User: What surface does this antibody Fv cover on its target, a Rachicladosporium protein containing a translation elongation factor IF5A C-terminal domain?

Target: MADEAQPVDRKRELQLSTLKDDGTLVLLNPDGSTYDDLKLPDNDTGKRIKKLYDLGHIFNVVVQTDDNGKDEVVDVVGTS

Starting Fv: VH: QVQLQESGAEVMKPGASVKISCKATGYISEGDLMEWVKQRPGHGLEWIGEILPYFGAKYYNEKFKGKATFTADTSSNTAYMQLSSLTSEDSAVYYCARSIGDSSYWGQGTTLTVSS VL: DIELTQSPATLSVTPGDSVSLSCRASQSISKDLHWYQQKSHESPRLLIKYATNLMSGIPSRFSGSGSGTDFTLSINSVETEDFGMYFCQQSYDNTYTFGGGTKLEIK

This is the structural model for those sequences.
């Protein structure tokens, strides 16, 4: 039980499809389905996401799941 | 530990161009950016713009479009700012800066003097 | 452009005094306001991000408050190393305007 709580593979890279006007991030799962539960974060990472999106770049958003199962946007990375 | 090292002071004539470098050492991620700031005595601080080197994404303060040009060499972790058509108004200290997590790093500053 | 007005221009105090520095924005900037310290002949040093978030390595006697248009940097019990210039900066729009600064000097 304690070893199963270790957050070894809690980060995932999801491509940003759309940033909606209300701040919703529409992310693409590997199976092609969408994940749209997250908002643009109100921090430096969020500002980076908006800048890259507004310039028309294609990139991935790094989503990290905490110990309570809550997802958080933590970084941007390239698609390669 | 992250450090930012800027190129040395420059004395230039009006009409010339100058290229200031900012070399980063330590950890650098694909999402990192480098900002540039101008400081003149009596005029405070002015944000010039930023570059995200791995994306080639650049953002300029409108006041500096046509004056400043950003480039970067990701293999050497070095960002560059070129200032063109120099005038006495360009005489200032120029800083590069970046934030990593809850830390912020600034170069030592590059003094540019433009005199006829 | 969003203007940031810092007041007072100069604040003269004795070490041990507690002080507040003001930054007022010409329009609402939410909490997108950052505080810097600059000592003579040094690069600026980021103290506080997003109005209230104390940066790593900054003494806890520094704190920030406010949102919208009115922001405050507080220094509880000023120490001799705190004298210098203090600037606010907004990141609400893409001009990233700095305030004109407040000089904190020994009385």
């Amino acid at each position: 039980m304690a070893d199963e709580a270790q957050p070894v593979d809690r980060k995932r890279e999801l491509q940003l499809s759309t940033l909606k006007d209300d701040g919703t991030l529409v992310l693409l799962n590997p199976d092609g389905s969408t994940y749209d539960d997250l908002k643009l974060p109100d921090n430096d990472t969020g500002k980076r996401i908006k800048k890259l999106y507004d310039l028309g770049h294609i990139f991935n958003v790094v989503v990290q799941t905490d110990d309570n199962g809550k997802d958080e946007v933590v970084d941007v990375v390239g698609t390669s | 530990q992250v450090q930012l090292q800027e190129s040395g002071a420059e004395v230039m004539k009006p009409g010339a161009s100058v290229k200031i470098s900012c070399k980063a050492t330590g950890y650098i991620s694909e999402g990192d950016l480098m900002e540039w700031v101008k400081q003149r005595p009596g005029h405070g601080l002015e944000w010039i713009g930023e570059i995200l080197p791995y994306f080639g994404a650049k953002y300029y303060n409108e006041k500096f479009k046509g004056k400043a040009t950003f480039t970067a060499d990701t293999s050497s972790n070095t960002a560059y700012m070129q200032l063109s058509s120099l005038t006495s108004e360009d005489s200032a200290v120029y800083y590069c800066a970046r934030s990593i997590g809850d830390s912020s790093y600034w170069g030592q500053g590059t003094t540019l003097t433009v005199s006829s | 452009d969003i203007e940031l007005t810092q007041s007072p221009a100069t604040l003269s105090v004795t070490p041990g005094d507690s002080v507040s520095l003001s930054c007022r924005a010409s329009q609402s900037i939410s909490k997108d306001l950052h505080w810097y310290q600059q000592k003579s002949h040094e690069s600026p040093r980021l103290l506080i991000k997003y109005a209230t978030n104390l940066m790593s390595g900054i003494p806890s006697r520094f704190s920030g408050s406010g949102s919208g248009t009115d922001f405050t940097l507080s220094i509880n019990s000023v120490e001799t190393e705190d004298f210098g210039m203090y600037f606010c900066q907004q990141s609400y729009d893409n001009t990233y305007t700095f305030g004109g600064g407040t000089k904190l000097e020994i009385k």

Model: It covers a helix and the neighboring strand and loops. With each chain numbered sequentially, target Asp44, Lys47 and Lys51 form salt bridges with VL Lys49, VL Asp32 and VH Glu50, respectively. Nearby, target Leu52, Phe59 and Val77 offer a hydrophobic patch to CDR-H2. All structures and binding effects here are computed, not measured.

User: With the starting Fv as the reference, what does VH Leu52Val + VH Ala57Lys + VL Ser91Gly + VL Asn94Gln do?

Model: VH Leu52 rests against target Arg48 and Leu52, the VL Ser91 backbone hydrogen-bonds to target Lys47, and the other two graze the surface. Predicted affinity is far lower. No reliable binding pose emerges, so the cause is unclear.

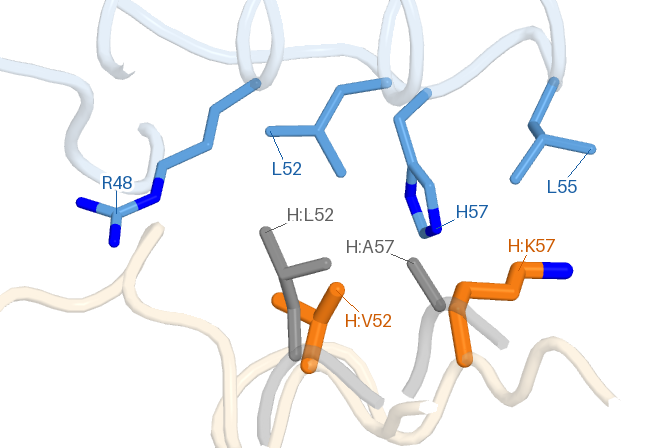
VH Ala57Lys + VH Leu52Val, with old side chains gray, new ones orange, and target Arg48, Leu52, Leu55 and His57 blue. In every panel, a dashed line is a polar contact in that particular model; the description keeps to bonds found in a majority of the models.

User: And VH Leu52Ile + VH Tyr59Phe + VH Ser104Thr?

Model: Of these, only VH Leu52 has steady contacts. The modelled interface improves, and this design becomes the reference. Isoleucine keeps target Arg48 and Leu52, and VH Phe59 settles against target Lys51 and Leu55, although VH Phe55 loses target Val77. Better hydrophobic packing along the helix may explain the gain, but no mutation is isolated.

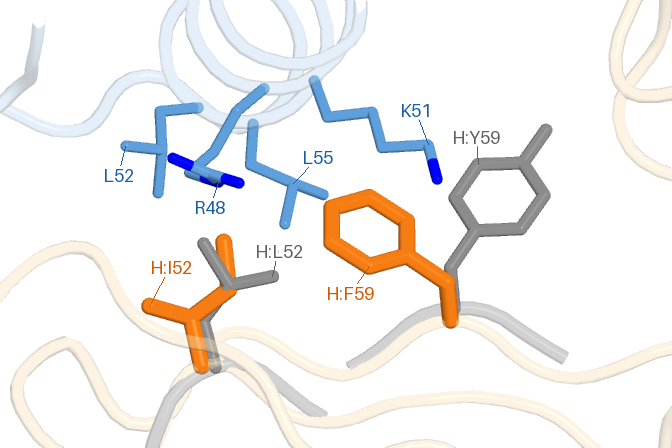
VH Tyr59Phe + VH Leu52Ile beside target Arg48, Lys51, Leu52 and Leu55.

User: What about VH Phe55Trp + VH Ser99Gly?

Model: VH Phe55 lies against target Leu52, Phe59 and Gly78, while VH Ser99 brushes target Arg48. The predicted effect is negative. Glycine makes no lasting contact, but tryptophan adds target His57, Val76 and Val77 and hydrogen-bonds to the target Ile58 backbone, so contacts alone do not explain the decline.

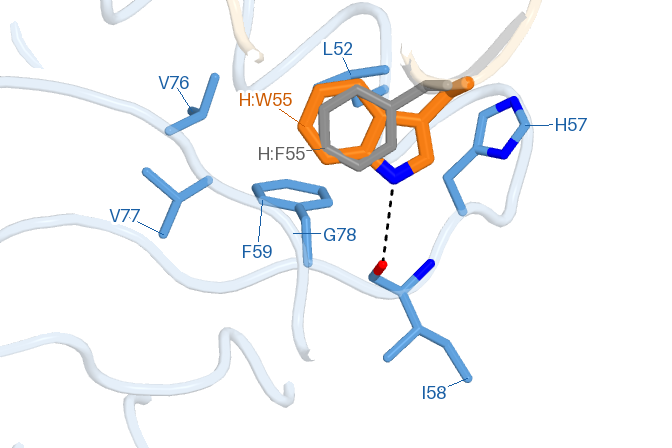
VH Phe55Trp among target Leu52, His57, Ile58, Phe59 and Val77.

User: How does VH Glu30Asn + VL Tyr50Gln fare?

Model: VH Glu30 hydrogen-bonds to the target Gly78 backbone. VL Tyr50 covers target Asn43, Asp44 and Lys47, bonding to that aspartate's backbone and side chain. The modelled interface deteriorates sharply. Asparagine preserves the Gly78 bond, whereas glutamine retains only the Asn43 packing, making the missing tyrosine the likelier cause.

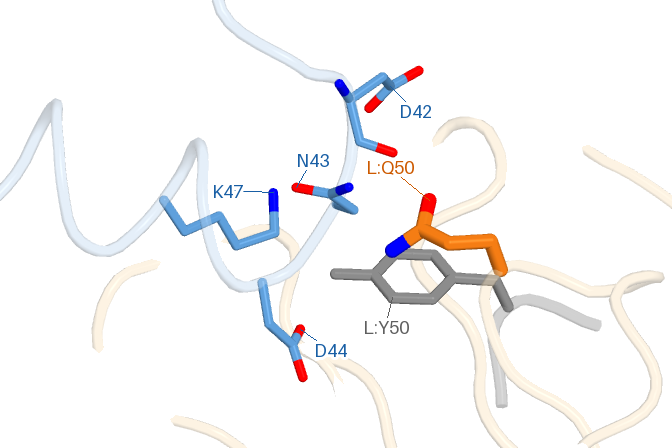
VL Tyr50Gln near target Asp42, Asn43, Asp44 and Lys47.

User: What happens with VH Phe59Tyr + VL Ser91Asp?

Model: VH Phe59 touches target Lys51 and Leu55, and VL Ser91 has its backbone bond to target Lys47. Predicted affinity is about the same, so the reference stays. Those contacts survive, and the aspartate adds a salt bridge to target Lys47, perhaps offset by repulsion from target Asp44.

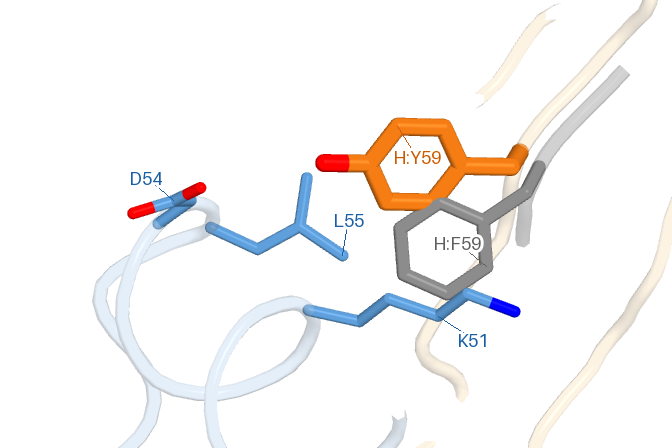
VH Phe59Tyr beside target Lys51, Asp54 and Leu55.

User: And VH Glu50Tyr + VH Phe55Val?

Model: VH Glu50 pairs with target Lys51, and VH Phe55 covers the hydrophobic patch. The predicted effect is strongly negative, and the Fv cannot be placed with confidence. Removing both a salt bridge and a well-packed ring is a plausible reason.

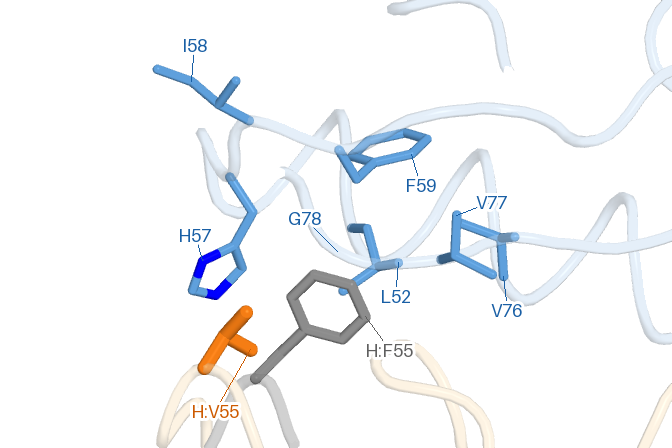
VH Phe55Val with target Leu52, Phe59, Val77 and Gly78.

User: What of VH Ile28Thr + VH Ser99Thr + VH Asp102Asn?

Model: VH Ile28 has no stable contact, VH Ser99 grazes target Arg48, and VH Asp102 sits near the like charge of target Asp44. The predicted effect is neutral, leaving the reference unchanged. VH Thr99 meets target Asp44, while VH Asn102 bonds to that residue's backbone and touches target Asn43. Why these favorable-looking contacts bring no gain is unclear.

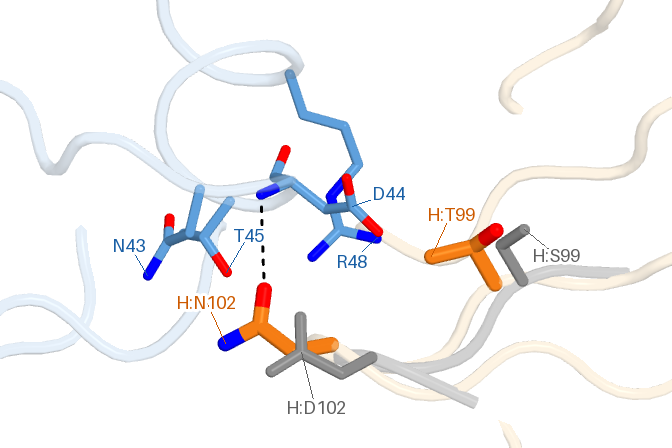
VH Asp102Asn + VH Ser99Thr near target Asn43, Asp44, Thr45 and Arg48.

User: How about VH Ser29Gly + VH Phe59Ser + VL Asp32Glu + VL Tyr96Arg?

Model: VH Ser29 skims target Asp75, VH Phe59 leans on the helix, VL Asp32 pairs with target Lys47, and VL Tyr96 hydrogen-bonds to target Lys51. Predicted affinity hardly moves, and the reference stands. Glutamate keeps the salt bridge, and VH Ser59 bonds to target Lys51 as VL Arg96 lets go, possibly compensating.

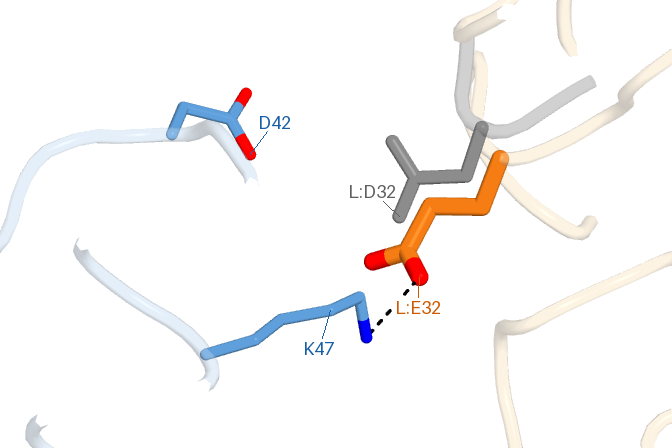
VL Asp32Glu beside target Asp42 and Lys47.

User: What does VH Gly31Ala + VH Phe55Ile do?

Model: The VH Gly31 backbone bonds to target Arg48, and VH Phe55 contacts target Leu52, Phe59 and Gly78. Predicted affinity is lower. Both new residues touch target Val76, but the Arg48 bond disappears, isoleucine misses target Phe59 and Gly78, and VH Glu30 and Tyr54 also lose target Gly78. The loops probably sit less snugly.

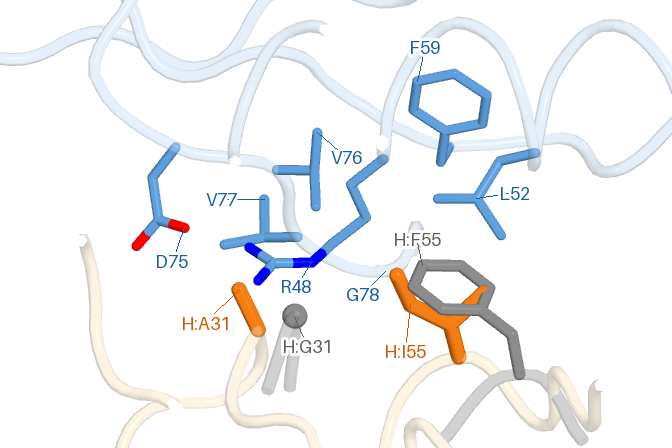
VH Phe55Ile + VH Gly31Ala among target Arg48, Leu52, Phe59, Val76 and Gly78.

User: And VH Lys58Tyr + VH Phe59Glu + VH Gly101Arg?

Model: VH Lys58 grazes target Leu55, VH Phe59 covers target Lys51 and Leu55, and VH Gly101 brushes target Asp44 and Arg48. The modelled interface deteriorates. Glutamate forms a salt bridge with target Lys51, but the ring's packing and the VL Tyr96 bond vanish, and arginine approaches target Lys11. Those losses and the repulsion may outweigh the bridge.

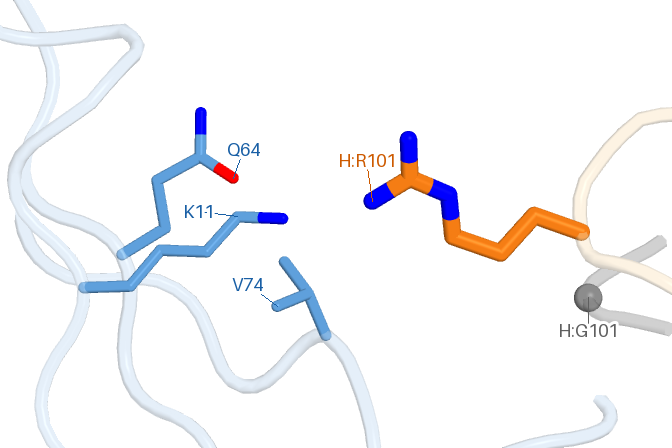
VH Gly101Arg near target Lys11, Gln64 and Val74.

User: What comes of VH Ser29Arg + VH Gly31Arg + VL Tyr50Leu?

Model: VH Ser29 lightly touches target Asp75, VH Gly31 bonds to target Arg48, and VL Tyr50 holds target Asp44. Predicted affinity is much lower, with no dependable pose. Leucine cannot supply tyrosine's side-chain hydrogen bonds, and the arginines may crowd CDR-H1.

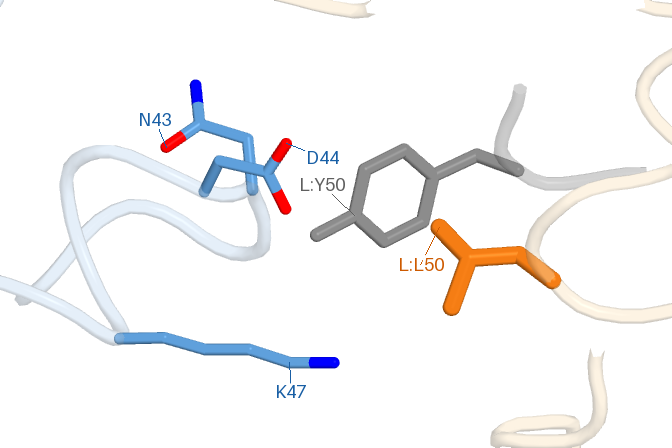
VL Tyr50Leu with target Asn43, Asp44 and Lys47.

User: What about VH Lys58Asp + VL Tyr50Ala?

Model: VH Lys58 just reaches target Leu55, whereas VL Tyr50 spans target Asn43, Asp44 and Lys47. There is a large negative predicted effect. Neither replacement keeps a steady contact, though VH Gly31 gains a backbone bond with target Val76. Losing the tyrosine again seems the main cost.

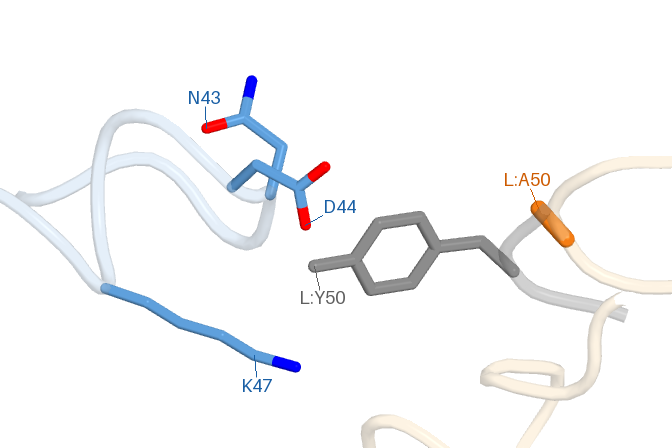
VL Tyr50Ala beside target Asn43, Asp44 and Lys47.

User: How does VH Ala57Pro + VL Asn94Gln fare?

Model: VH Ala57 skims target Leu52, Leu55 and His57, and VL Asn94 grazes target Lys51. Predicted affinity is higher, making this the reference. Proline nestles against both leucines, while glutamine has no stable partner. VH Phe55 regains target Val77, and VH Gly31 and Asp102 bond to the backbones of target Val76 and Asp44, respectively. Proline may fill space and stiffen the loop, though it is not tested alone.

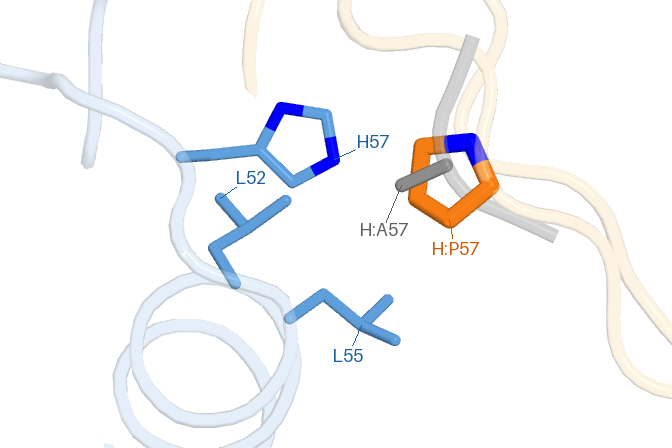
VH Ala57Pro near target Leu52, Leu55 and His57.

User: And VH Glu30Thr + VH Phe59Tyr + VH Ser99Thr + VH Asp102Asn?

Model: VH Glu30 bonds to target Gly78, VH Phe59 lies on the helix, VH Ser99 brushes target Arg48, and VH Asp102 bonds to the target Asp44 backbone despite their like charges. The predicted effect is positive, and this becomes the reference.

VH Thr30 keeps the Gly78 bond and VH Thr99 meets target Asp44. VH Asn102 touches target Asn43 and hydrogen-bonds to target Asp44 and Thr45, while VH Tyr59 and VL Tyr96 lose target Lys51. Trading repulsion for hydrogen bonds may help, but the same CDR-H3 pair appears in an earlier neutral design, so context probably matters.

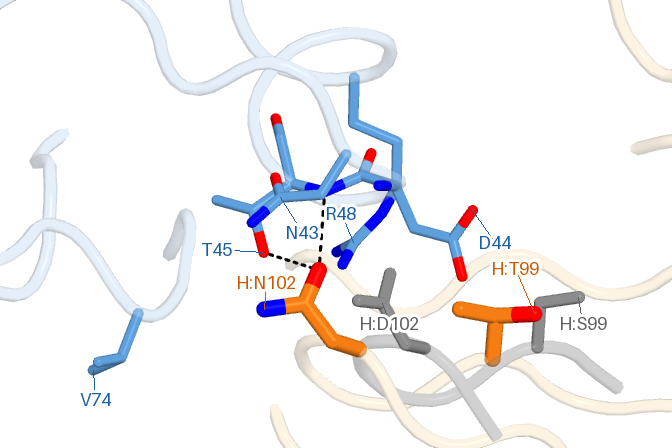
VH Asp102Asn + VH Ser99Thr among target Asn43, Asp44, Thr45, Arg48 and Val74.

User: What happens with VH Tyr59Glu + VH Gly101Glu + VL Lys49Tyr?

Model: VH Tyr59 has no steady partner, the VH Gly101 backbone bonds to target Thr45 and Arg48, and VL Lys49 pairs with target Asp44. The modelled interface deteriorates greatly. Those bonds and the salt bridge disappear, the glutamates merely graze the target, and VH Thr99 and Asn102 lose target Asp44. Disrupting this polar network probably accounts for it.

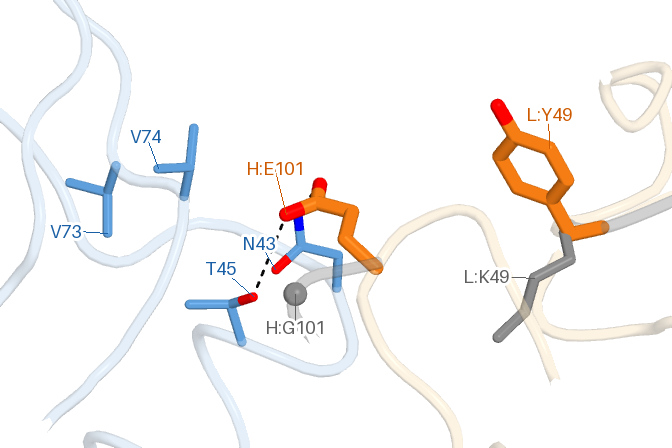
VH Gly101Glu + VL Lys49Tyr near target Asn43, Thr45 and Val74, with the old binder overlaid on the new pose.

User: What of VH Pro57Leu + VH Asn102His + VL Tyr50Gln?

Model: VH Pro57 contacts target Leu52 and Leu55, and the other two engage target Asn43 and Asp44. Predicted affinity is far lower, and the pose is uncertain. The result fits earlier tyrosine replacements, though any of the three could contribute.

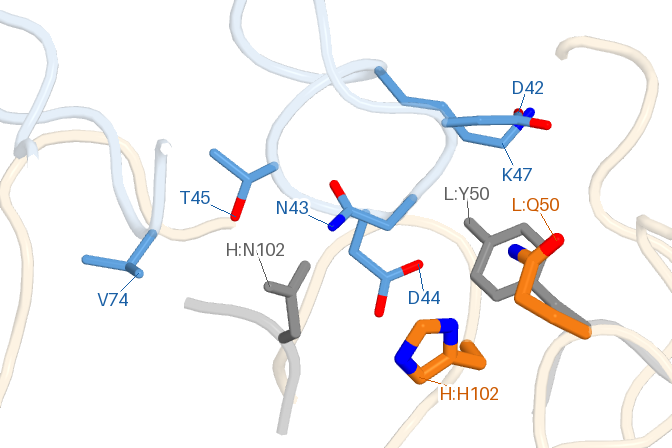
VH Asn102His + VL Tyr50Gln overlaid on the earlier pose, beside target Asn43, Asp44, Thr45 and Lys47.

User: How about VH Leu33Asp + VH Tyr54Ile + VL Asp32Pro?

Model: VH Leu33 rests on target Arg48, VH Tyr54 lies over target Gly78, and VL Asp32 pairs with target Lys47. The predicted effect is strongly negative. Without a trustworthy pose, lost packing and charge pairing remain only a likely explanation.

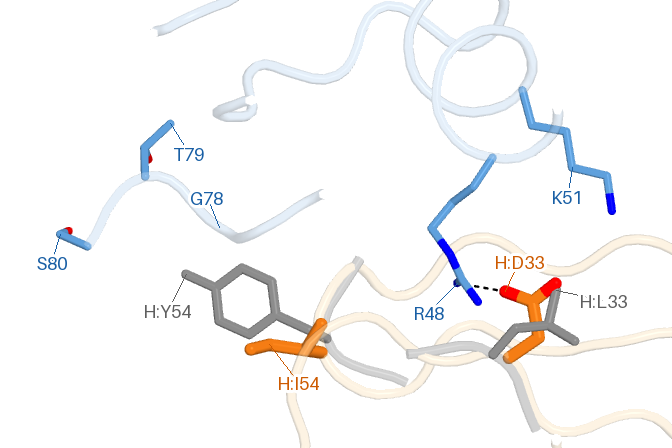
VH Leu33Asp + VH Tyr54Ile with target Arg48, Lys51 and Gly78.

User: And VH Thr30His + VH Phe55Trp + VH Gly101Arg + VL Tyr50Ala?

Model: VH Thr30 bonds to target Gly78, VH Phe55 covers the hydrophobic patch, VH Gly101 bonds to target Thr45 and Arg48, and VL Tyr50 holds target Asp44. The modelled interface deteriorates severely, leaving no credible placement. Three of these mutations also occur in earlier unfavorable designs, but their shares cannot be separated.

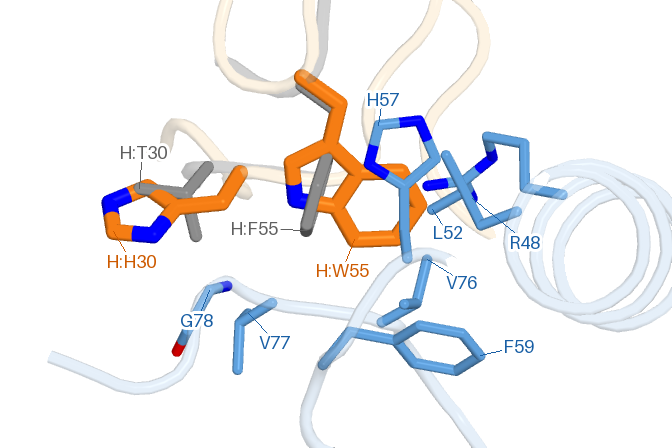
VH Phe55Trp + VH Thr30His overlaid on the earlier pose, near target Leu52, Phe59 and Gly78.

User: Which design is best overall, and what does this target want?

Model: The best carries VH Glu30Thr + VH Leu52Ile + VH Ala57Pro + VH Ser99Thr + VH Asp102Asn + VH Ser104Thr + VL Asn94Gln, with VH position 59 back to tyrosine. Its predicted affinity is far higher than the starting Fv's, and its interface is modelled with confidence.

Final Fv: VH: QVQLQESGAEVMKPGASVKISCKATGYISTGDLMEWVKQRPGHGLEWIGEIIPYFGPKYYNEKFKGKATFTADTSSNTAYMQLSSLTSEDSAVYYCARTIGNSTYWGQGTTLTVSS VL: DIELTQSPATLSVTPGDSVSLSCRASQSISKDLHWYQQKSHESPRLLIKYATNLMSGIPSRFSGSGSGTDFTLSINSVETEDFGMYFCQQSYDQTYTFGGGTKLEIK

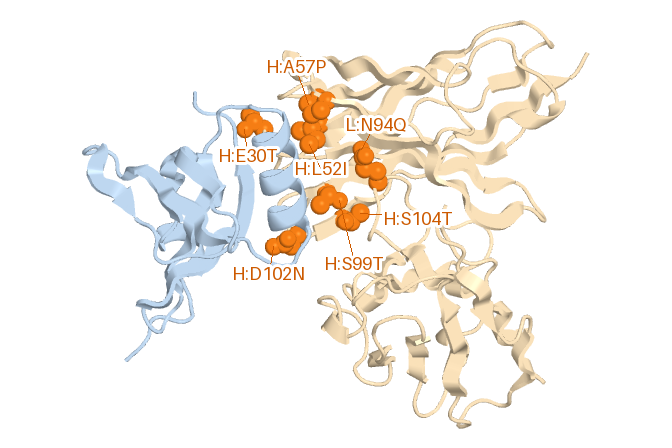
The whole final complex, with the target pale blue, the binder pale orange and side chains differing from the start as orange spheres.

Around target Asn43, Asp44 and Thr45, the predictions favor the ring and hydroxyl of VL Tyr50, uncharged polar VH Thr99 and Asn102, and glycine at VH 101. They favor opposite charges facing target Asp44, Lys47 and Lys51, supplied by VL Lys49, an acid at VL 32 and VH Glu50. On the hydrophobic patch they prefer VH Phe55 flanked by nonpolar VH Ile52 and Pro57, with small VH Gly31 bonding nearby through its backbone. VH 30 and 59 appear more tolerant.

They argue against replacing VL Tyr50 or VH Phe55, enlarging VH Gly31 or Gly101, and removing the salt bridges, although all this evidence comes from combined mutations.